# Reading a two-helix binder against a DUF1844 domain

## The surface being covered

The binder covers a face of the target built mostly from helices. Leucines supply greasy patches, serines and threonines lie between them, and acidic and basic side chains ring the edges. A loop segment near the start of the domain completes the site. The target is a DUF1844 domain-containing protein from Bacteria, and the binder is a minibinder with two main helices, called helix 1 and helix 2.

Target sequence: MKSEEVGSKPGSENQADEKLLALDFSTFVLSLSTTALYQMGRVPDPETGAKIEPNRVIAQQTIDTIEMLREKTRGNLEPDEAKLIDSLLYELRLQFVEPAD

Starting binder sequence: DKDKEKEEEEELLKIIRRQIYQLEKYIEILEFLLKRVKSKDGDGDPDPDNSDFLKEKLKKYKEYLKENKEMFKEVYDKIKEDD

All structures and binding outcomes described here come from computation; none has been measured. The starting design has no pose that can be trusted, so its contacts are unknown. Each variant below is compared with the parent, the best design so far.

## Target Leu30, Thr34 and the Leu20 corner

What happens when Y26I/N68H/M71Y is made in the starting design? Position 26 is in helix 1, and 68 and 71 are in helix 2. What the old residues touch cannot be said.

Result: The variant ranks higher and becomes the parent. A trustworthy pose appears: Ile26 rests on target Leu30, His68 touches target Leu20 and Leu21 and hydrogen-bonds to the backbone of Leu21, and Tyr71 covers target Lys19 and Leu20. These contacts plausibly help together, but no single mutation can be credited.

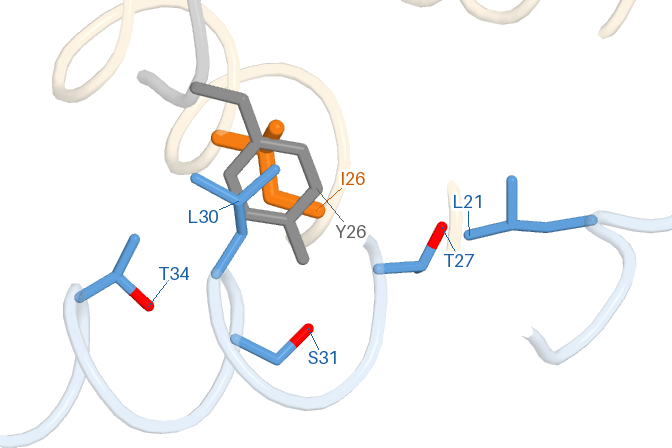
Close-up of Y26I, with the old side chain in gray, the new one in orange and target residues including Leu30 and Thr34 in blue. The close-ups each come from a single predicted structure, whose polar contacts are dashed; the text counts only contacts that most of the models share.

How does this parent respond to I26L/I29H/F53W? In helix 1, Ile26 touches target Leu30, and Ile29 touches target Ser33, Thr34, Leu37 and Leu88. In helix 2, Phe53 lies over target Asp80, Lys83 and Leu84.

Result: The combination is predicted to be strongly damaging, and the parent stays. No reliable pose remains, so the new contacts cannot be read. Polar His29 in a greasy setting is one likely problem, though the three mutations are not separated.

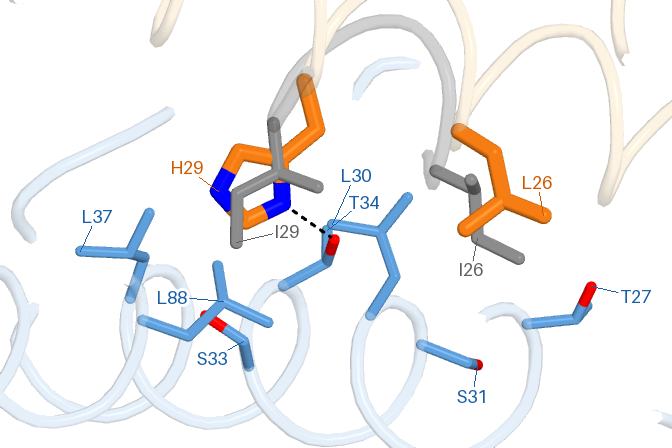
Close-up of I29H and I26L beside target residues including Leu30, Thr34, Leu37 and Leu88.

Does K25L/P46D/E67D help? Lys25, in helix 1, touches target Thr34 and Pro46. The binder's own Pro46, in its loop, and Glu67, in helix 2, have no lasting contact with the target.

Result: By the score this variant is superior, and it becomes the parent. Leu25 keeps both of the old contacts, while Asp46 and Asp67 still make none. A greasy side chain may suit target Pro46 better than a charged one, but the trio hides each mutation's share.

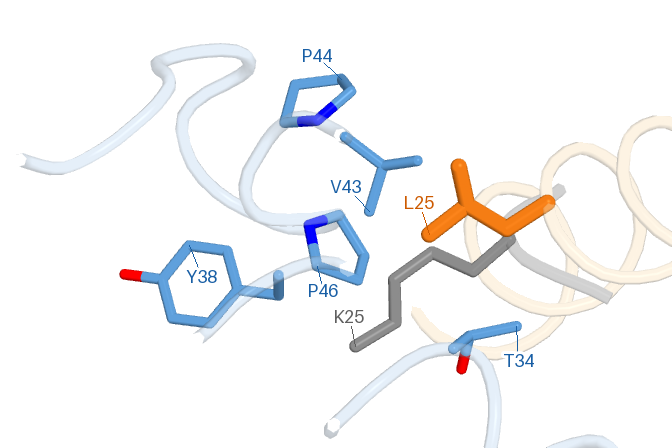
Close-up of K25L with target Thr34, Val43 and Pro46 among the residues drawn.

Can I26V/Y61F trim both helices safely? Ile26 touches target Leu30. Tyr61, in helix 2, lies against target Thr27 and Leu30 and hydrogen-bonds to Thr27, including its backbone.

Result: The pair is predicted to be tolerated, with no clear change in rank, so the parent stays. Phe61 keeps the packing without the hydrogen bonds, and Val26 now meets target Thr34. The whole pose shifts, so gains elsewhere may offset these losses.

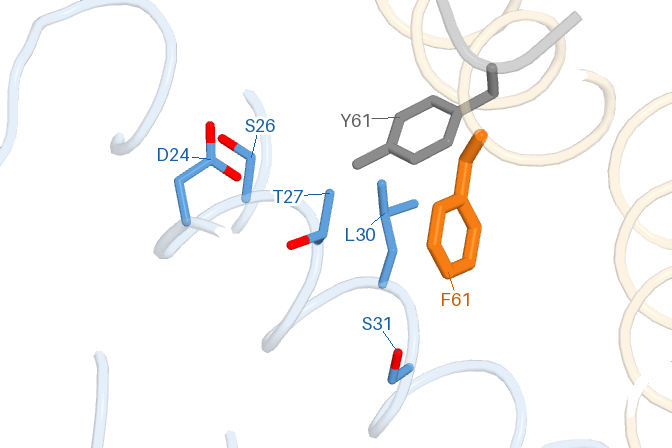
Close-up of Y61F near target Thr27 and Leu30.

## The target helix from Asp80 to Leu94

Is F53M, made alone, an improvement? Phe53 of helix 2 covers target Asp80, Lys83 and Leu84.

Result: F53M is predicted to be advantageous and is carried forward. Met53 touches the same three residues, so its contacts alone do not explain the gain. A slimmer, more flexible nonpolar side chain may simply fit better here.

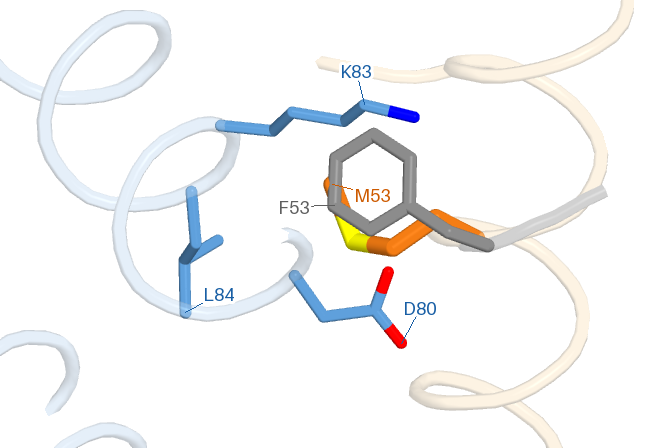
Close-up of F53M over target Asp80, Lys83 and Leu84.

What does L12V/L33F/R36Y do to helix 1? Leu12 touches target Ala16 and Leu20. Leu33 touches target Ser87, Leu88 and Glu91. Arg36 pairs its charge with target Glu91 and also lies against Leu94.

Result: The variant ranks far lower, and the parent stays. Val12 loses its contacts, Phe33 no longer reaches target Ser87, and Tyr36 only grazes Glu91. Losing the charge pair is a likely cost, but the drop belongs to all three mutations.

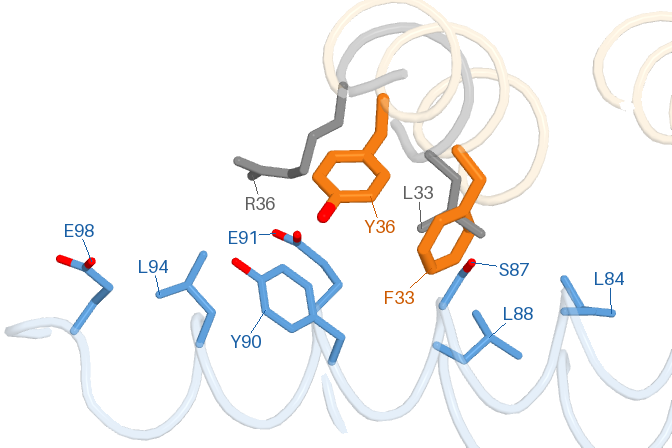
Close-up of L33F and R36Y, with target Leu88, Glu91 and Leu94 among the residues drawn.

Would I29L/L33M suit the same stretch of helix 1? Ile29 touches target Ser33, Thr34, Leu37 and Leu88, and Leu33 touches target Ser87, Leu88 and Glu91.

Result: This pair is predicted to strengthen binding and becomes the parent. Leu29 now touches only target Leu37 and Leu88, while Met33 keeps all its contacts. The contact changes do not clearly explain the gain, nor show which mutation brings it.

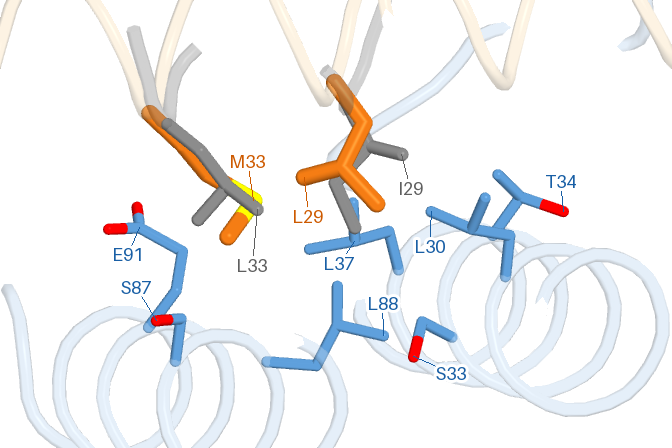
Close-up of I29L and L33M, with target Leu37, Ser87, Leu88 and Glu91 among the residues drawn.

What follows from L29I/M53Q/Y64S? Leu29 touches target Leu37 and Leu88, Met53 covers target Asp80, Lys83 and Leu84, and Tyr64 of helix 2 lies on target Leu21.

Result: The variant is inferior by the score, so the parent stays. Ile29 regains target Ser33, but Gln53 keeps only Asp80 and Ser64 hardly reaches Leu21. Smaller or more polar side chains at 53 and 64 probably give up greasy contact, though the blame cannot be divided.

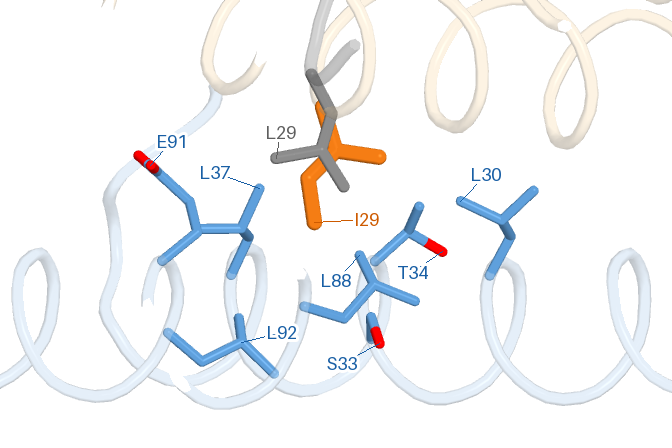
Close-up of L29I near target Ser33, Leu37 and Leu88.

Can charge replace grease in M53R/K60H? Met53 has the three contacts just described, and Lys60, also in helix 2, forms a salt bridge with target Asp24.

Result: The pair is predicted to weaken binding and is not kept. Arg53 gains a salt bridge with target Asp80 and touches Lys83, but loses Leu84; His60 makes no steady contact. The lost charge pair at Asp24 may matter, as may placing Arg53 beside a lysine.

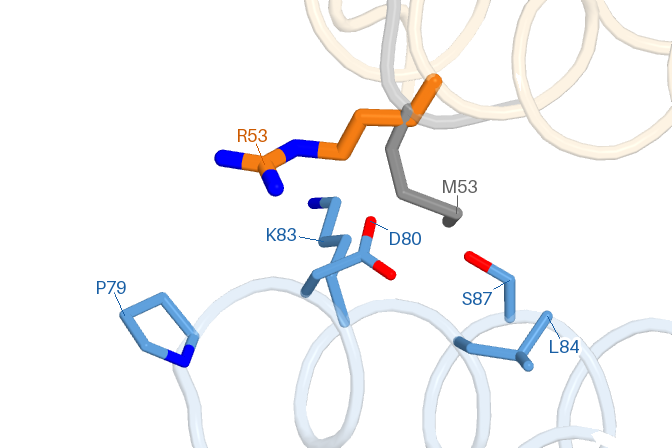
Close-up of M53R, with target Asp80, Lys83 and Leu84 among the residues drawn.

## From target Pro46 to target Leu21

What if three contacting side chains are replaced, in Y21I/F32G/N50T? In helix 1, Tyr21 touches target Pro46 and Phe32 touches Glu91. In helix 2, Asn50 hydrogen-bonds to target Ser87.

Result: The variant ranks higher and becomes the parent. Yet Ile21 and Gly32 have no steady contact, and Thr50 makes only faint ones with target Lys83 and Ser87. The contacts do not explain this gain, and the mutations are not separated.

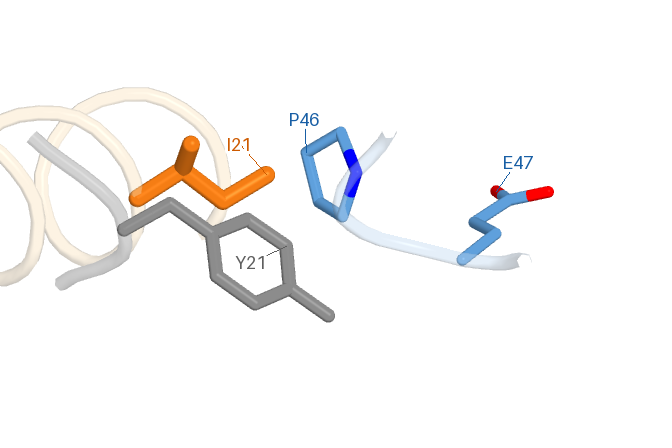
Close-up of Y21I near target Pro46 and Glu47.

Does position 64 need an aromatic ring? Y64K tests this alone, replacing a tyrosine that lies on target Leu21.

Result: Y64K is predicted to be tolerated, with essentially no change in rank, and the parent stays. Lys64 still touches target Leu21, perhaps because its long carbon chain can stand in for the ring.

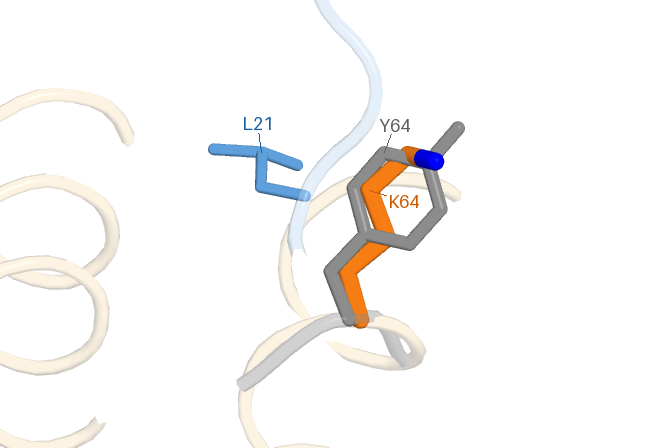
Close-up of Y64K beside target Leu21.

How does Q22H/R36Y/Y71K fare? In helix 1, Gln22 hydrogen-bonds to target Ser31, while Arg36 bridges to target Glu91 and Glu98 and touches Leu94. In helix 2, Tyr71 hydrogen-bonds to target Asp17 and covers Asp17, Lys19 and Leu20.

Result: The combination is predicted to be severely damaging, and the parent stays. The pose shifts. His22 gains contact with target Thr34, but Tyr36 touches only Tyr90 and Lys71 touches nothing steadily. Lost charge pairs at 36 and lost aromatic cover at 71 are both plausible causes.

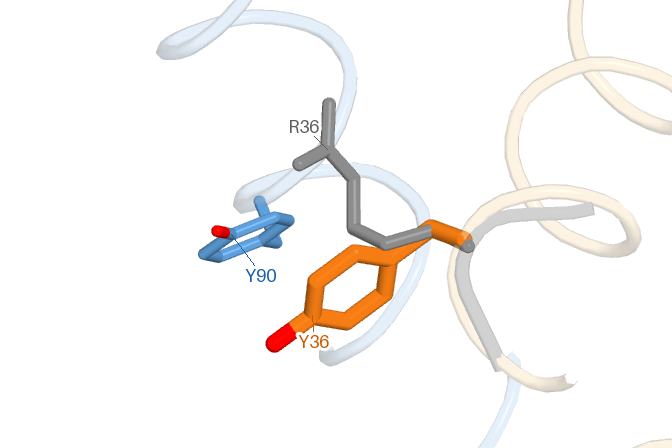
Close-up of R36Y near target Tyr90, with the old binder laid onto the new pose.

## The margins of the interface

Does R18G matter? Arg18 is in helix 1 and has no steady target contact.

Result: The rank hardly moves, and the parent is kept. Gly18 makes no contact either, which fits a position with little direct role in binding.

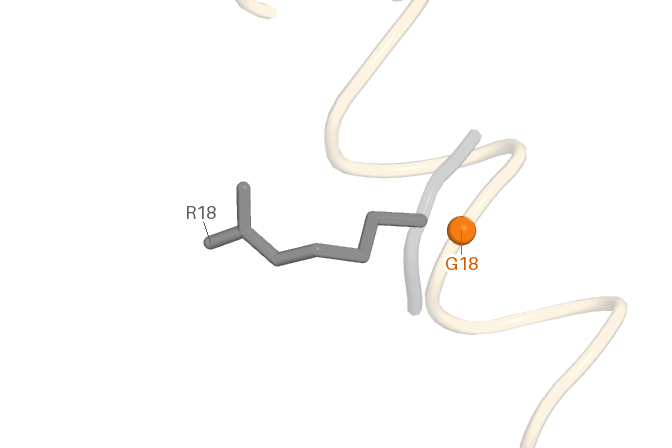
Close-up of R18G, with no target residue near enough to be drawn.

And S39D, further along helix 1? Ser39 is likewise free of steady target contact.

Result: S39D is predicted to be tolerated, leaving the parent in place. Asp39 also stays clear of the target, so its added charge probably has little to act on.

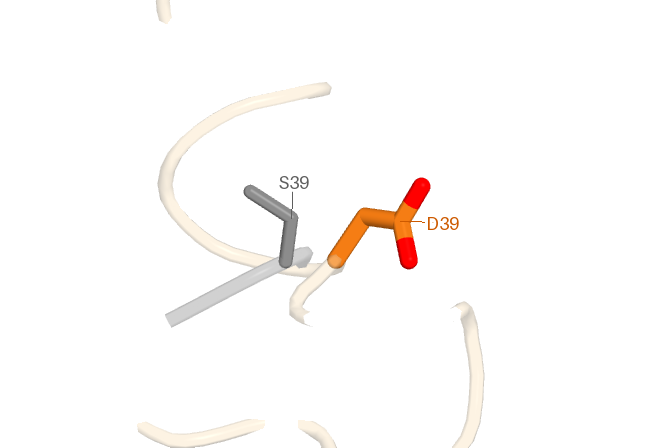
Close-up of S39D, with no target residue near enough to be drawn.

What does Y64K/V75T/I79L do along helix 2? Tyr64 touches target Leu21, while Val75 and Ile79 have no steady contact.

Result: Neither better nor worse to any clear degree, the variant does not replace the parent. Lys64 again keeps target Leu21, and Thr75 and Leu79 remain off the target, consistent with a small effect.

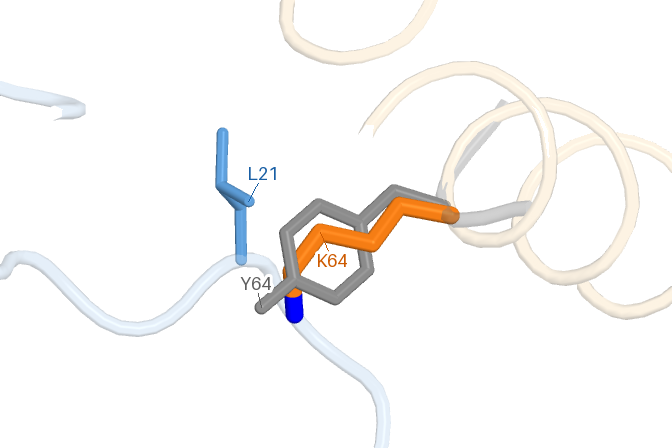
Close-up of Y64K beside target Leu21.

Can E7K reverse a charge near the start of helix 1? Glu7 makes no steady target contact.

Result: The swap is predicted to be neutral, and the parent stays. Lys7 makes no contact. Elsewhere, the binder's Lys57 picks up a salt bridge with target Asp80, without visible benefit to the rank.

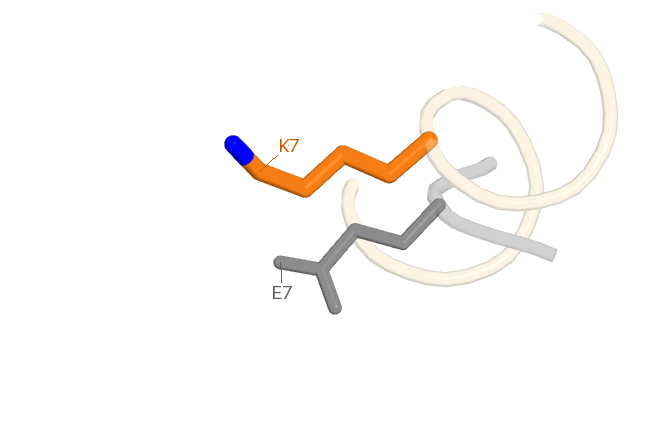
Close-up of E7K, with no target residue near enough to be drawn.

## Target Ser33, Thr27 and Lys19

How much does the leucine at 29 matter? L29T tests it alone. In the parent, Leu29 touches target Ser33, Thr34, Leu37 and Leu88.

Result: L29T ranks lower and is set aside. Thr29 retains only target Leu37. Being shorter and more polar, it likely fills this greasy spot less well.

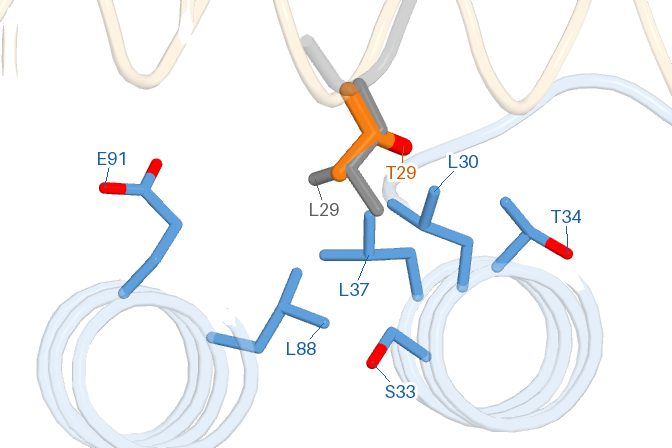
Close-up of L29T, with target Ser33, Thr34, Leu37 and Leu88 among the residues drawn.

What does L25E/Y61S cost, if anything? Leu25 touches target Thr34 and Val43. Tyr61 hydrogen-bonds to target Thr27 and lies against Thr27 and Leu30.

Result: The pair is predicted to be damaging, and the parent stays. Glu25 keeps both contacts, but Ser61 loses all of its own, and Lys60 loses its bridge to target Asp24. Serine is probably too small to replace tyrosine, though Glu25 may contribute.

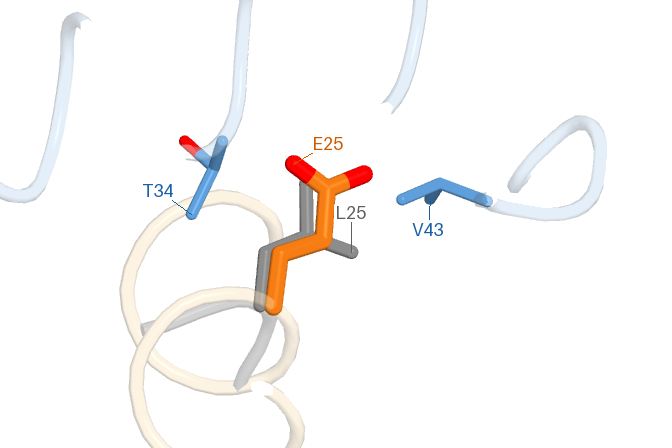
Close-up of L25E beside target Thr34 and Val43.

Finally, what of L12Y/M53R/E74D? Leu12 touches target Leu20, Met53 covers Asp80, Lys83 and Leu84, and Glu74 of helix 2 forms a salt bridge with target Lys19.

Result: The variant ranks far lower, and the parent stands. Tyr12 keeps Leu20 and adds contacts with Ala16, Arg53 pairs with Asp80 but sits near like-charged Lys83, and Asp74 loses Lys19. The shorter acid may fall short of its partner; the shares remain unknown.

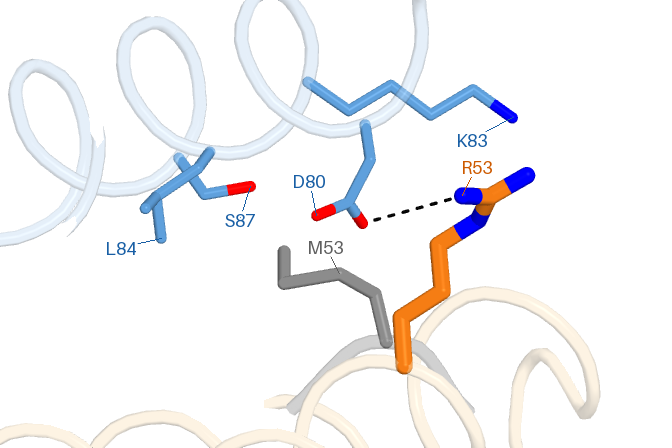
Close-up of M53R, with target Asp80, Lys83 and Leu84 among the residues drawn.

The best design overall is therefore the parent established by Y21I/F32G/N50T, which also carries every earlier accepted mutation. It is predicted to rank far above the start, with a confident interface.

Final binder sequence: DKDKEKEEEEELLKIIRRQIIQLELIIELLEGMLKRVKSKDGDGDDDPDTSDMLKEKLKKYKEYLKDHKEYFKEVYDKIKEDD

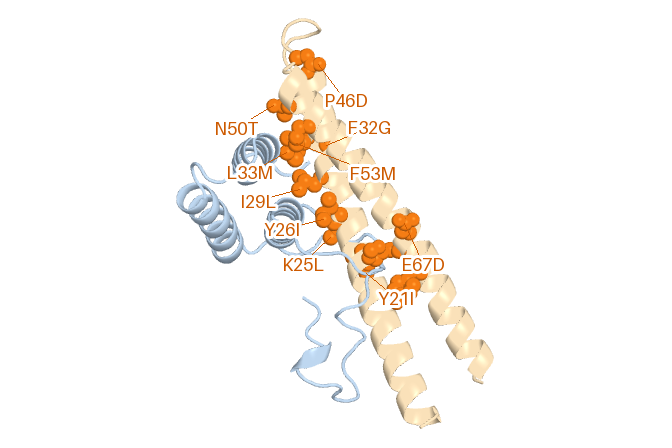
The whole final complex, with the target in pale blue, the binder in pale orange and the side chains that differ from the start as orange spheres.

## What this target wants from a binder

The predictions favor a greasy stripe on helix 1. Leucine at 29 has the clearest support, since threonine alone ranks lower there. Leucine at 12 and 25, isoleucine at 26 and methionine at 33 belong to the best design, but their evidence comes from combinations. Valine at 26 appears in a tolerated pair.

On helix 2, methionine at 53 is favored over phenylalanine in a direct test; glutamine and arginine there appear only in combinations that rank lower. Tyrosine at 61 covers target Thr27 and Leu30. Phenylalanine is tolerated there alongside another change, while serine appears in a losing pair. Position 64 accepts tyrosine or lysine, both of which touch target Leu21.

Around the rim, the predictions favor matching charges: Arg36 with target Glu91 and Glu98, Lys60 with Asp24, and Glu74 with Lys19. Tyr71 adds aromatic cover over target Lys19 and Leu20. Variants that lose these features rank lower, but always with other mutations present. Positions 7, 18 and 39 look free to vary, at least for the single changes tried. What the predictions advise against is shrinking or adding polarity at the greasy core, or giving up charge pairs at the rim. Contact alone is not a sure guide, because Y21I/F32G/N50T loses contacts and still ranks higher.